Engineer: The target is an IS110 family transposase from Rhodococcus.

Target sequence: MIVIGIDPHKSSHTATAVDPATNTDLGSIRIDATRAGYTTLIRWAKAWPTRTWAVENAYGLGHHLAQWLLNLGELVLDVPVTATARVRQLSRGGRRKR

Starting binder sequence: QRLRALREVEVYDENGNEVLEMEQPKESDGEEATLPAPEVFGADGNELPVDQEPVTVTRAEVENGVPARERTETVTDEDGNTYTVITVVTFELD

In silico complex, binder last:
């Protein structure tokens, strides 16, 4: 199981693939926050067939990407900005919002 | 000290706009670290036909000050889009 962390920004997103069992950084990519950039992101992520996305600020800057991933059937966790360090340390799912 | 290699990749379109940045780290507690050949992508998600091979560095080479490796290449994707790909590989003991 690989975790792909998304750090969203206004015009771009940075994704980092991590093996949480070994705490190993497997690589990163920065893409434009556009439909074309999202396509690049998912193709890059195919390097890890078993993956979970941890999207920061999924109800803010990360919202559009998180919805796009969910529509593709990807497994997505919402990571609140204030809990980012805790998620990395504990490897637990983020708070669920309704 | 861990032996670390890092491949950094930047991709520019024909207009000079940066369309992608990628990083590929490798750490080793042993005598060697190997970066596999990179998978590089254009703005539309097509894989780019870069002419880059795996890079292996030894602990002794890094201790002796092996230089960074830089490469610039122009590639065309399967749809005919042209990109400039700039790659830098660096090495360190961490």
């Amino acid at each position: 199981m690989i975790v792909i962390g998304i750090d969203p920004h206004k015009s771009s997103h940075t994704a980092t693939a991590v093996d949480p069992a070994t705490n190993t950084d497997l690589g990163s990519i920065r893409i434009d926050a556009t439909r074309a950039g999202y396509t690049t992101l998912i193709r890059w992520a195919k390097a890890w067939p078993t993956r979970t996305w941890a999207v920061e600020n999924a109800y803010g800057l990360g919202h559009h990407l998180a919805q796009w991933l969910l529509n593709l059937g990807e497994l997505v966790l919402d990571v609140p900005v204030t809990a980012t360090a805790r998620v990395r340390q504990l490897s637990r799912g983020g708070r669920r919002k309704r | 000290q861990r032996l670390r290699a890092l491949r950094e990749v930047e991709v520019y379109d024909e207009n000079g706009n940066e369309v992608l940045e990628m990083e590929q780290p490798k750490e080793s507690d042993g005598e060697e670290a190997t970066l596999p050949a990179p998978e590089v992508f254009g703005a539309d998600g097509n894989e780019l036909p870069v002419d880059q091979e795996p890079v292996t560095v030894t602990r002794a080479e890094v201790e002796n000050g092996v230089p960074a490796r830089e490469r610039t290449e122009t590639v065309t994707d399967e749809d005919g889009n042209t990109y400039t790909v700039i790659t830098v590989v660096t090495f360190e003991l961490d």

Analyst: All structures and effects here are computed, not measured, with each effect based on a model's assessment of the predicted interface.

Engineer: What do the binder replacements E23H, P25N and N46E do in the first trial?

Analyst: Together they are predicted to be neutral, so the starting design stays. Binder H23 adds a hydrogen bond to target S28, and binder N25, which has the backbone NH that proline lacks, pairs with target L26. However, the pose shifts, and a binder loop loses hydrogen bonds to target T40 and R43. The gains and losses may cancel.

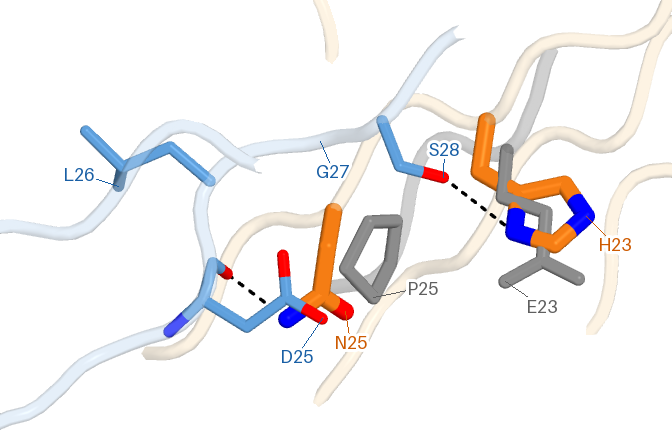
P25N and E23H near target D25, L26 and S28, with old side chains gray, new ones orange and target residues blue. Only one of the repeated predictions is pictured each time, with dashes for its possible hydrogen bonds; the discussion ignores those that don't recur across predictions.

Engineer: What about L20R, P25Q and D44L?

Analyst: Predicted affinity is far lower, and none is kept. In the starting design, binder L20 rests against target I29, and binder P25 against target D25. The variant cannot be placed reliably, so its contacts are unknown. A charged arginine may suit the nonpolar I29 poorly, but its effect is not isolated.

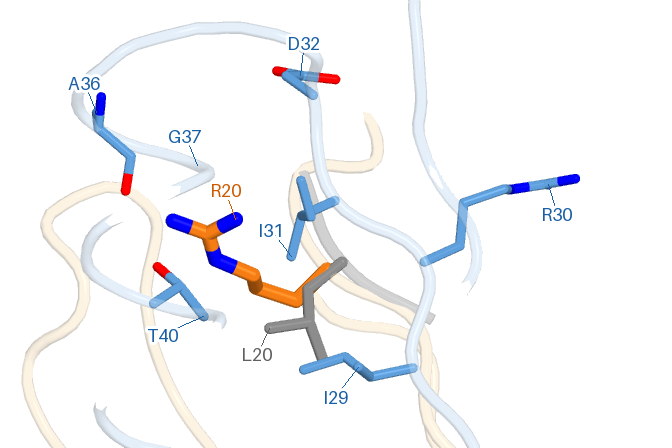
L20R overlaid on the earlier pose, near target I29, R30 and I31.

Engineer: How do E21M and Q24M fare?

Analyst: They are predicted to weaken binding greatly, so the starting design remains. Binder E21 forms a salt bridge with target R30, which methionine cannot do, while binder Q24 has no consistent contact. With no dependable pose for the variant, it is unclear which replacement matters.

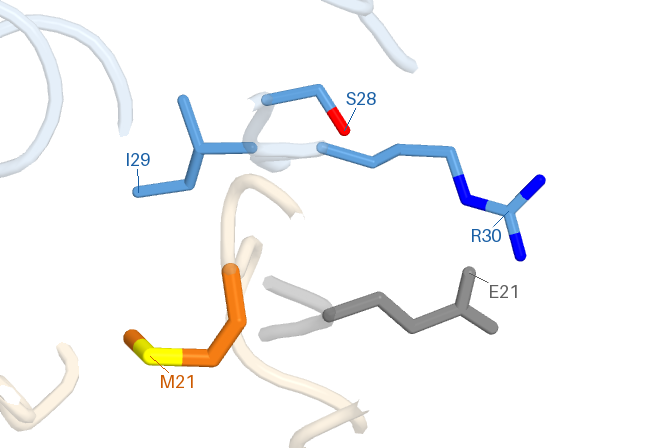
E21M overlaid on the earlier pose, beside target S28, I29 and R30.

Engineer: And E18N, L20E and A43V?

Analyst: This is a much poorer predicted binder, and it is dropped. Beforehand, binder E18 only grazes target R30, and the backbone of binder A43 hydrogen bonds to target T40. The new arrangement is uncertain. Again a charge replaces the leucine beside target I29, which suggests a nonpolar preference there without proving it.

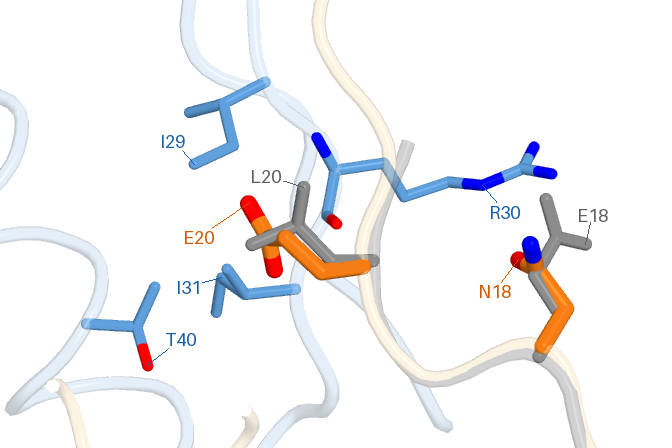
E18N and L20E overlaid on the earlier pose, near target I29, R30 and I31.

Engineer: What happens with M22I, P25K and K26R?

Analyst: Predicted affinity is higher, and this becomes the best design so far. Binder I22 lies against target I29, as the methionine does. Binder K25 adds a salt bridge to target D25 and pairs its backbone with target L26, whose backbone also accepts a hydrogen bond from binder R26. These additions plausibly outweigh the costs of a shifted pose: binder E23 nears the like-charged target D25, and binder G42, G45 and N46 lose hydrogen bonds to the target helix at T40 and R43.

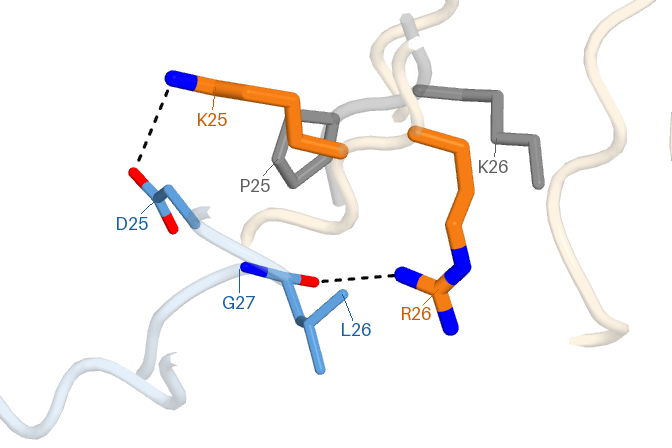
P25K and K26R beside target D25, L26 and G27.

Engineer: Starting from that design, what does A43K do?

Analyst: It is predicted to be neutral and is not kept. In this pose binder position 43 only brushes target A36, as either alanine or lysine, so the longer side chain seems to find no partner.

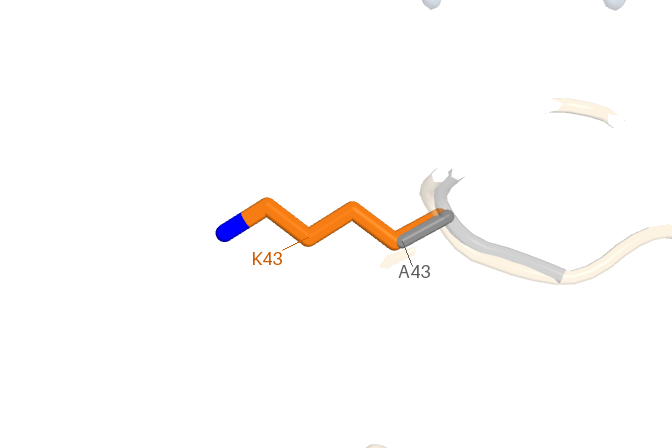
A43K, with no target residue close enough to be drawn.

Engineer: What about E21M with I86T?

Analyst: Predicted affinity is about the same, so neither is adopted. Binder M21 loses the salt bridge to target R30 but retains the backbone hydrogen bond and the packing against it. Binder position 86 has no stable target contact either way. The salt bridge appears dispensable in this design.

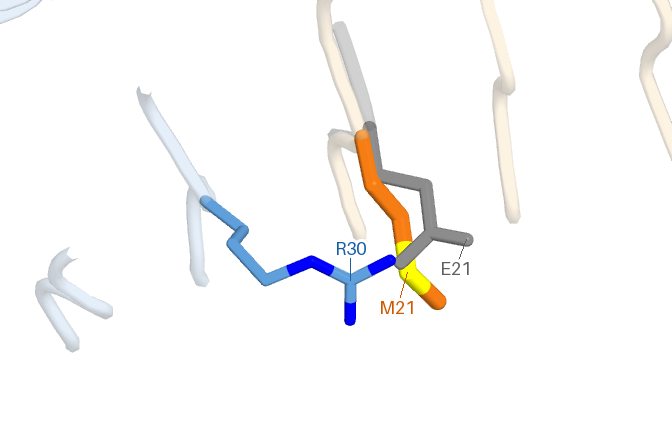
E21M beside target R30.

Engineer: And E21M with E8R?

Analyst: The predicted effect is strongly positive, and both join the best design so far. Binder M21 again keeps the backbone bond and packing with target R30. Binder position 8, previously without a lasting contact, now puts a positive charge near that arginine, which is normally unfavorable. Elsewhere, binder E23 is no longer close to the like-charged target D25, and binder F41 loses its packing against target W44. These contacts do not explain so large a gain. The previous trial hints that E8R matters, but it is not tested alone.

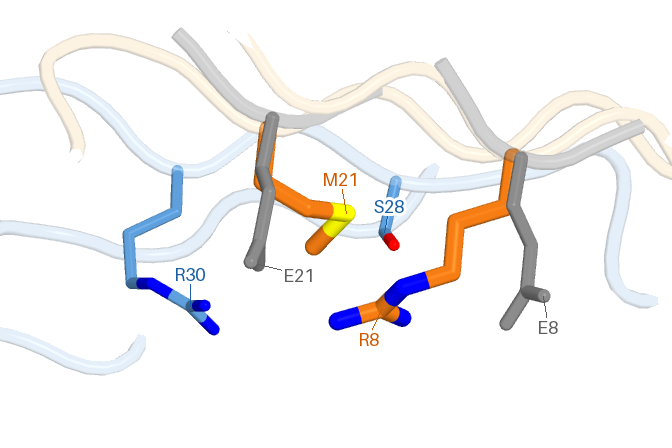
E21M and E8R near target S28 and R30.

Engineer: What do M21S and I22Y do to that design?

Analyst: They make a far poorer predicted binder, with no trustworthy pose, and are discarded. Serine offers target R30 much less packing surface than binder M21 does, and tyrosine may be too bulky where binder I22 meets target I29. Either could be responsible.

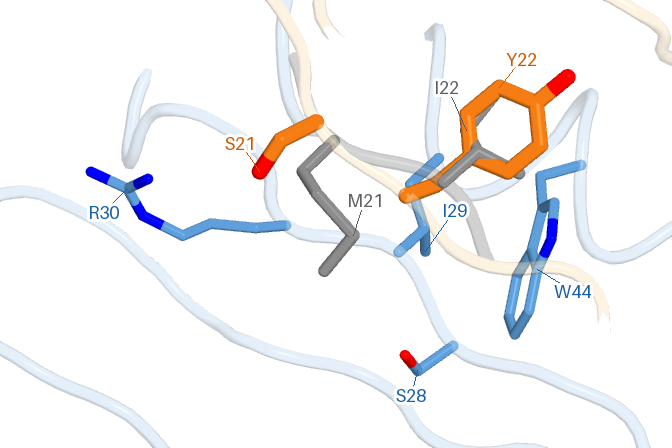
M21S and I22Y near target I29, R30 and W44.

Engineer: How about E18Y, E23I and K25E?

Analyst: Predicted affinity is much lower, so none carries forward. In the best design so far, binder E18 forms a salt bridge with target R30, as binder K25 does with target D25, and binder E23 pairs its backbone with target S28. The variant's placement is unresolved, but its side chains cannot form those bridges, and glutamate may repel target D25.

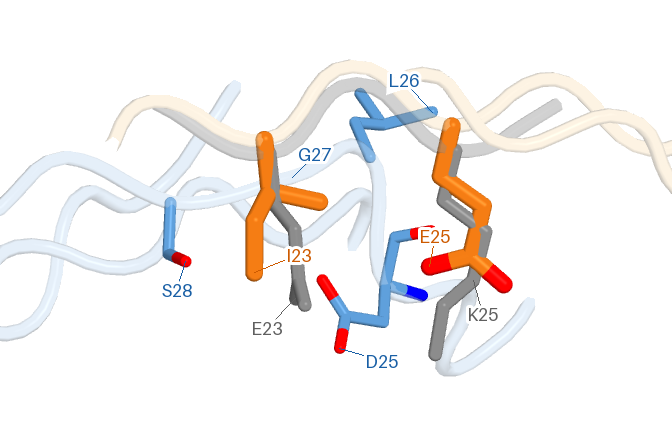
K25E and E23I overlaid on the earlier pose, along target D25 to S28.

Engineer: What comes of V19I and E27W?

Analyst: The predicted effect is negligible, and the design stays as it is. Binder position 19 remains at the fringe of the interface. Binder W27 turns a glancing contact with target T24 into packing and hydrogen bonds to the backbone of target D25, while binder N46 regains its bond to target R43. Extra contacts need not raise predicted affinity, and why these do not is unclear.

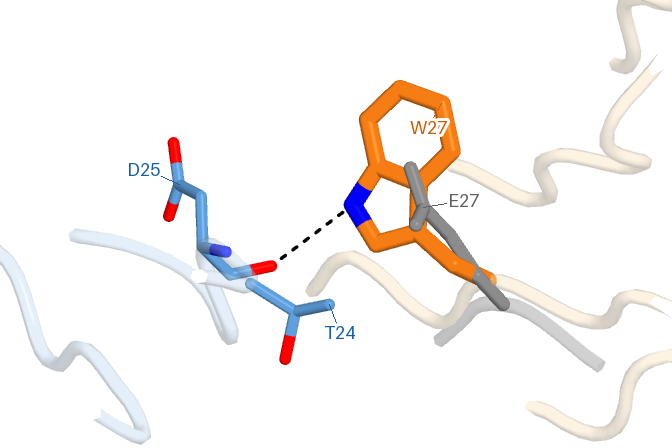
E27W beside target T24 and D25.

Engineer: What about M21L, E39Q and E47L?

Analyst: The set is predicted to be deleterious and is left out. Binder L21 preserves the contacts with target R30, and binder position 39 still only skims target R43. Binder L47 loses the glutamate's salt bridge to that R43, a plausible cost, though not an isolated one. Binder R8 also no longer sits close to target R30.

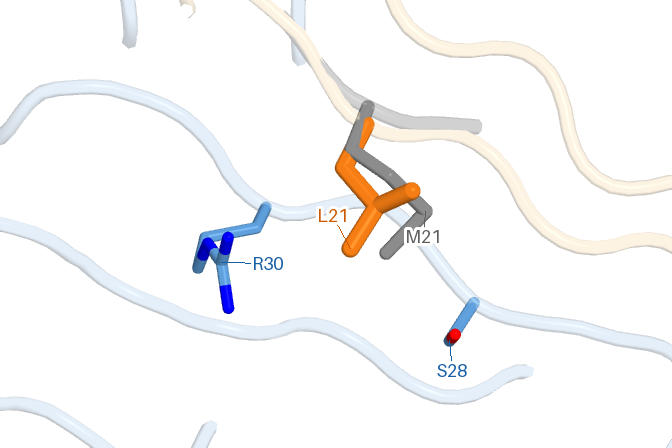
M21L near target S28 and R30.

Engineer: And Q24M alone?

Analyst: It is predicted to weaken binding, so the binder keeps Q24. Both side chains make only marginal contact with target L26 and G27, which leaves the result unexplained. It does suggest that Q24M contributes to the earlier loss alongside E21M.

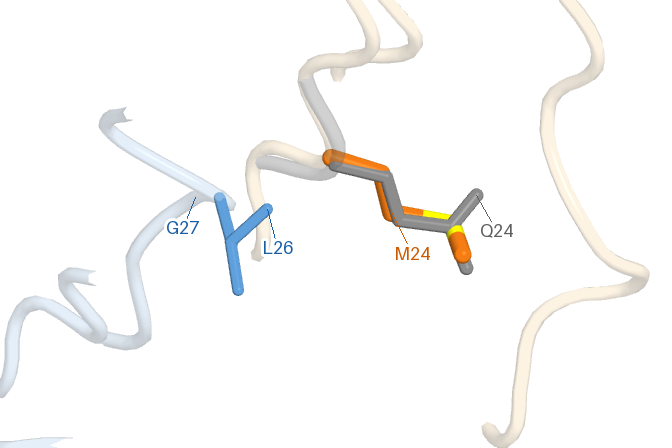
Q24M beside target L26 and G27.

Engineer: How do I22F, E23S and R26Q fare?

Analyst: Their predicted effect is strongly negative, and they are dropped. No reliable pose emerges. The hydrogen bond from binder R26 to the backbone of target L26 may be lost, and again an aromatic ring replaces binder I22 beside target I29. Crowding there is a reasonable guess.

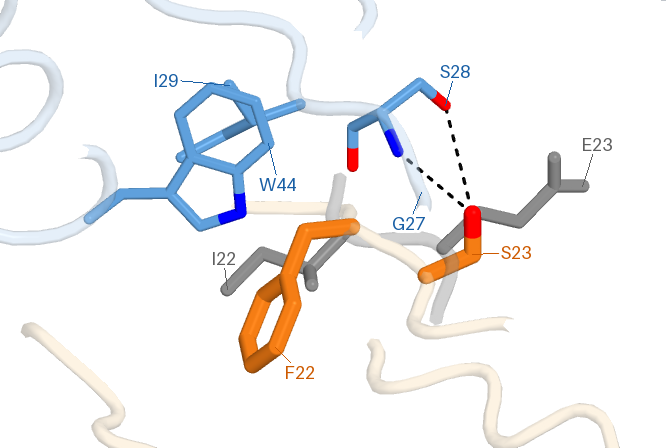
E23S and I22F near target S28, I29 and W44.

Engineer: What happens with I22V, K25A and D44T?

Analyst: Predicted affinity is far lower, and none is retained. Binder V22 still meets target I29, and binder position 44 stays in faint contact with target A36. Binder A25 keeps the backbone bond to target L26 but loses the packing and salt bridge with target D25, which seems the likeliest cause.

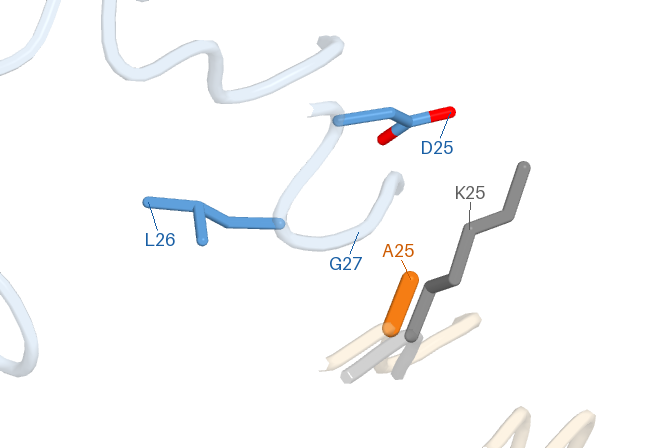
K25A beside target D25, L26 and G27.

Engineer: What does K25F do by itself?

Analyst: It is predicted to weaken binding sharply, so lysine stays. Binder F25 lies across target D25, L26 and G27 and keeps the backbone bond, and binder E23 gains a hydrogen bond to target S28. The salt bridge to target D25 is gone, however, and the added packing apparently cannot replace it.

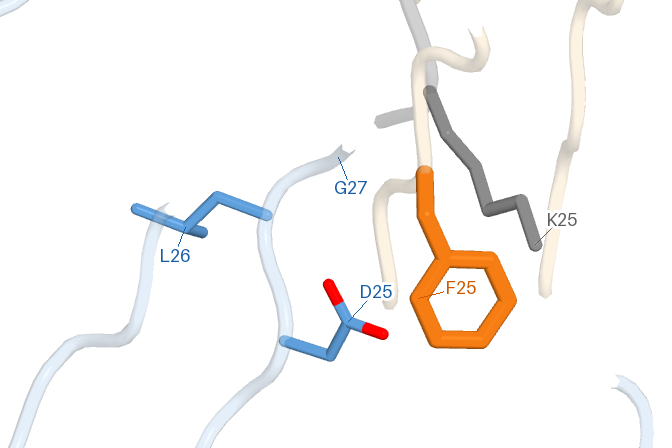
K25F beside target D25, L26 and G27.

Engineer: And P38E?

Analyst: This is a better predicted binder and becomes the best design so far. Binder P38 has no persistent target contact, and E38 only just reaches target W44. The replacement earns the credit because it comes alone, but so light a contact does not explain the gain.

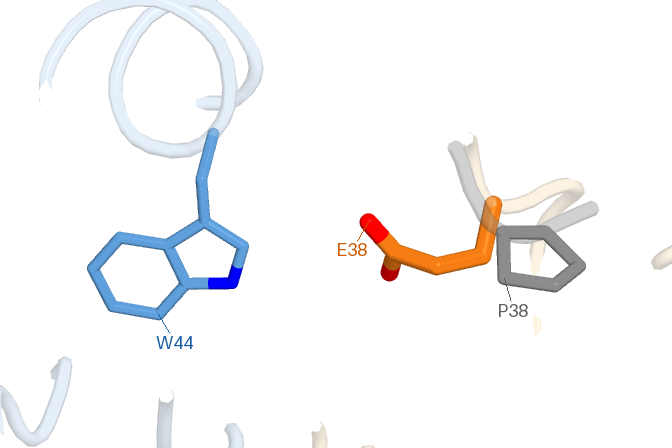
P38E near target W44.

Engineer: What do M21Q and R26Y do from there?

Analyst: They are predicted to be highly deleterious and are not kept. The variant has no dependable placement. A more polar glutamine may pack less well against target R30 than binder M21 does, and tyrosine may not reproduce the bond from binder R26 to the backbone of target L26. Their effects cannot be separated.

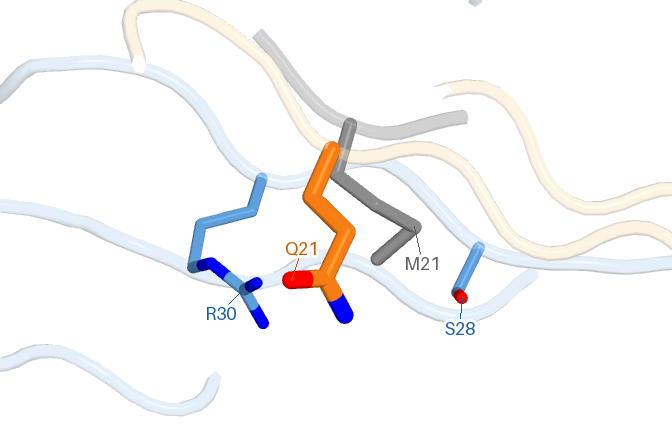
M21Q overlaid on the earlier pose, near target S28 and R30.

Engineer: Which design is best overall?

Analyst: The one carrying E8R, E21M, M22I, P25K, K26R and P38E. Its predicted affinity is far higher than the starting design's, and its interface is modelled with confidence.

Final sequence: QRLRALRRVEVYDENGNEVLMIEQKRESDGEEATLPAEEVFGADGNELPVDQEPVTVTRAEVENGVPARERTETVTDEDGNTYTVITVVTFELD

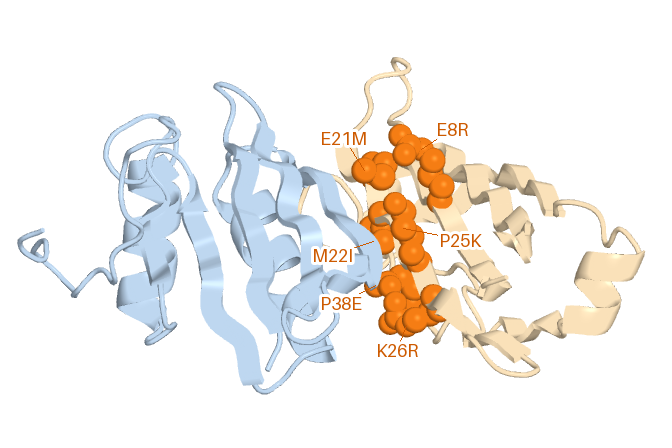
The final complex, with the target pale blue, the binder pale orange and side chains that differ from the start as orange spheres.

Engineer: What does this target want from a binder?

Analyst: The predictions favor a binder strand running along the target's strand, with the backbones of binder positions 21, 23 and 25 bonded to target R30, S28 and L26, respectively. The clearest side-chain preference is a positive charge at binder 25, where lysine meets target D25. Nonpolar, non-aromatic binder L20 and I22 cover target I29, binder M21 lies against target R30, and binder R26 donates a hydrogen bond to the backbone of target L26.

Around that strand, acidic binder E18 pairs with target R30, binder F41 rests on target T40 and R43, and the backbone of binder G45 bonds to target R43. The predictions also favor binder E38, and R8 together with M21, for reasons the contacts leave open.

They disfavor trading binder K25 for phenylalanine or Q24 for methionine. Combined trials also argue, less firmly, against alanine or glutamate at binder 25, charges at 20, polar serine or glutamine at 21, aromatic rings at 22, and giving up R26 or E47.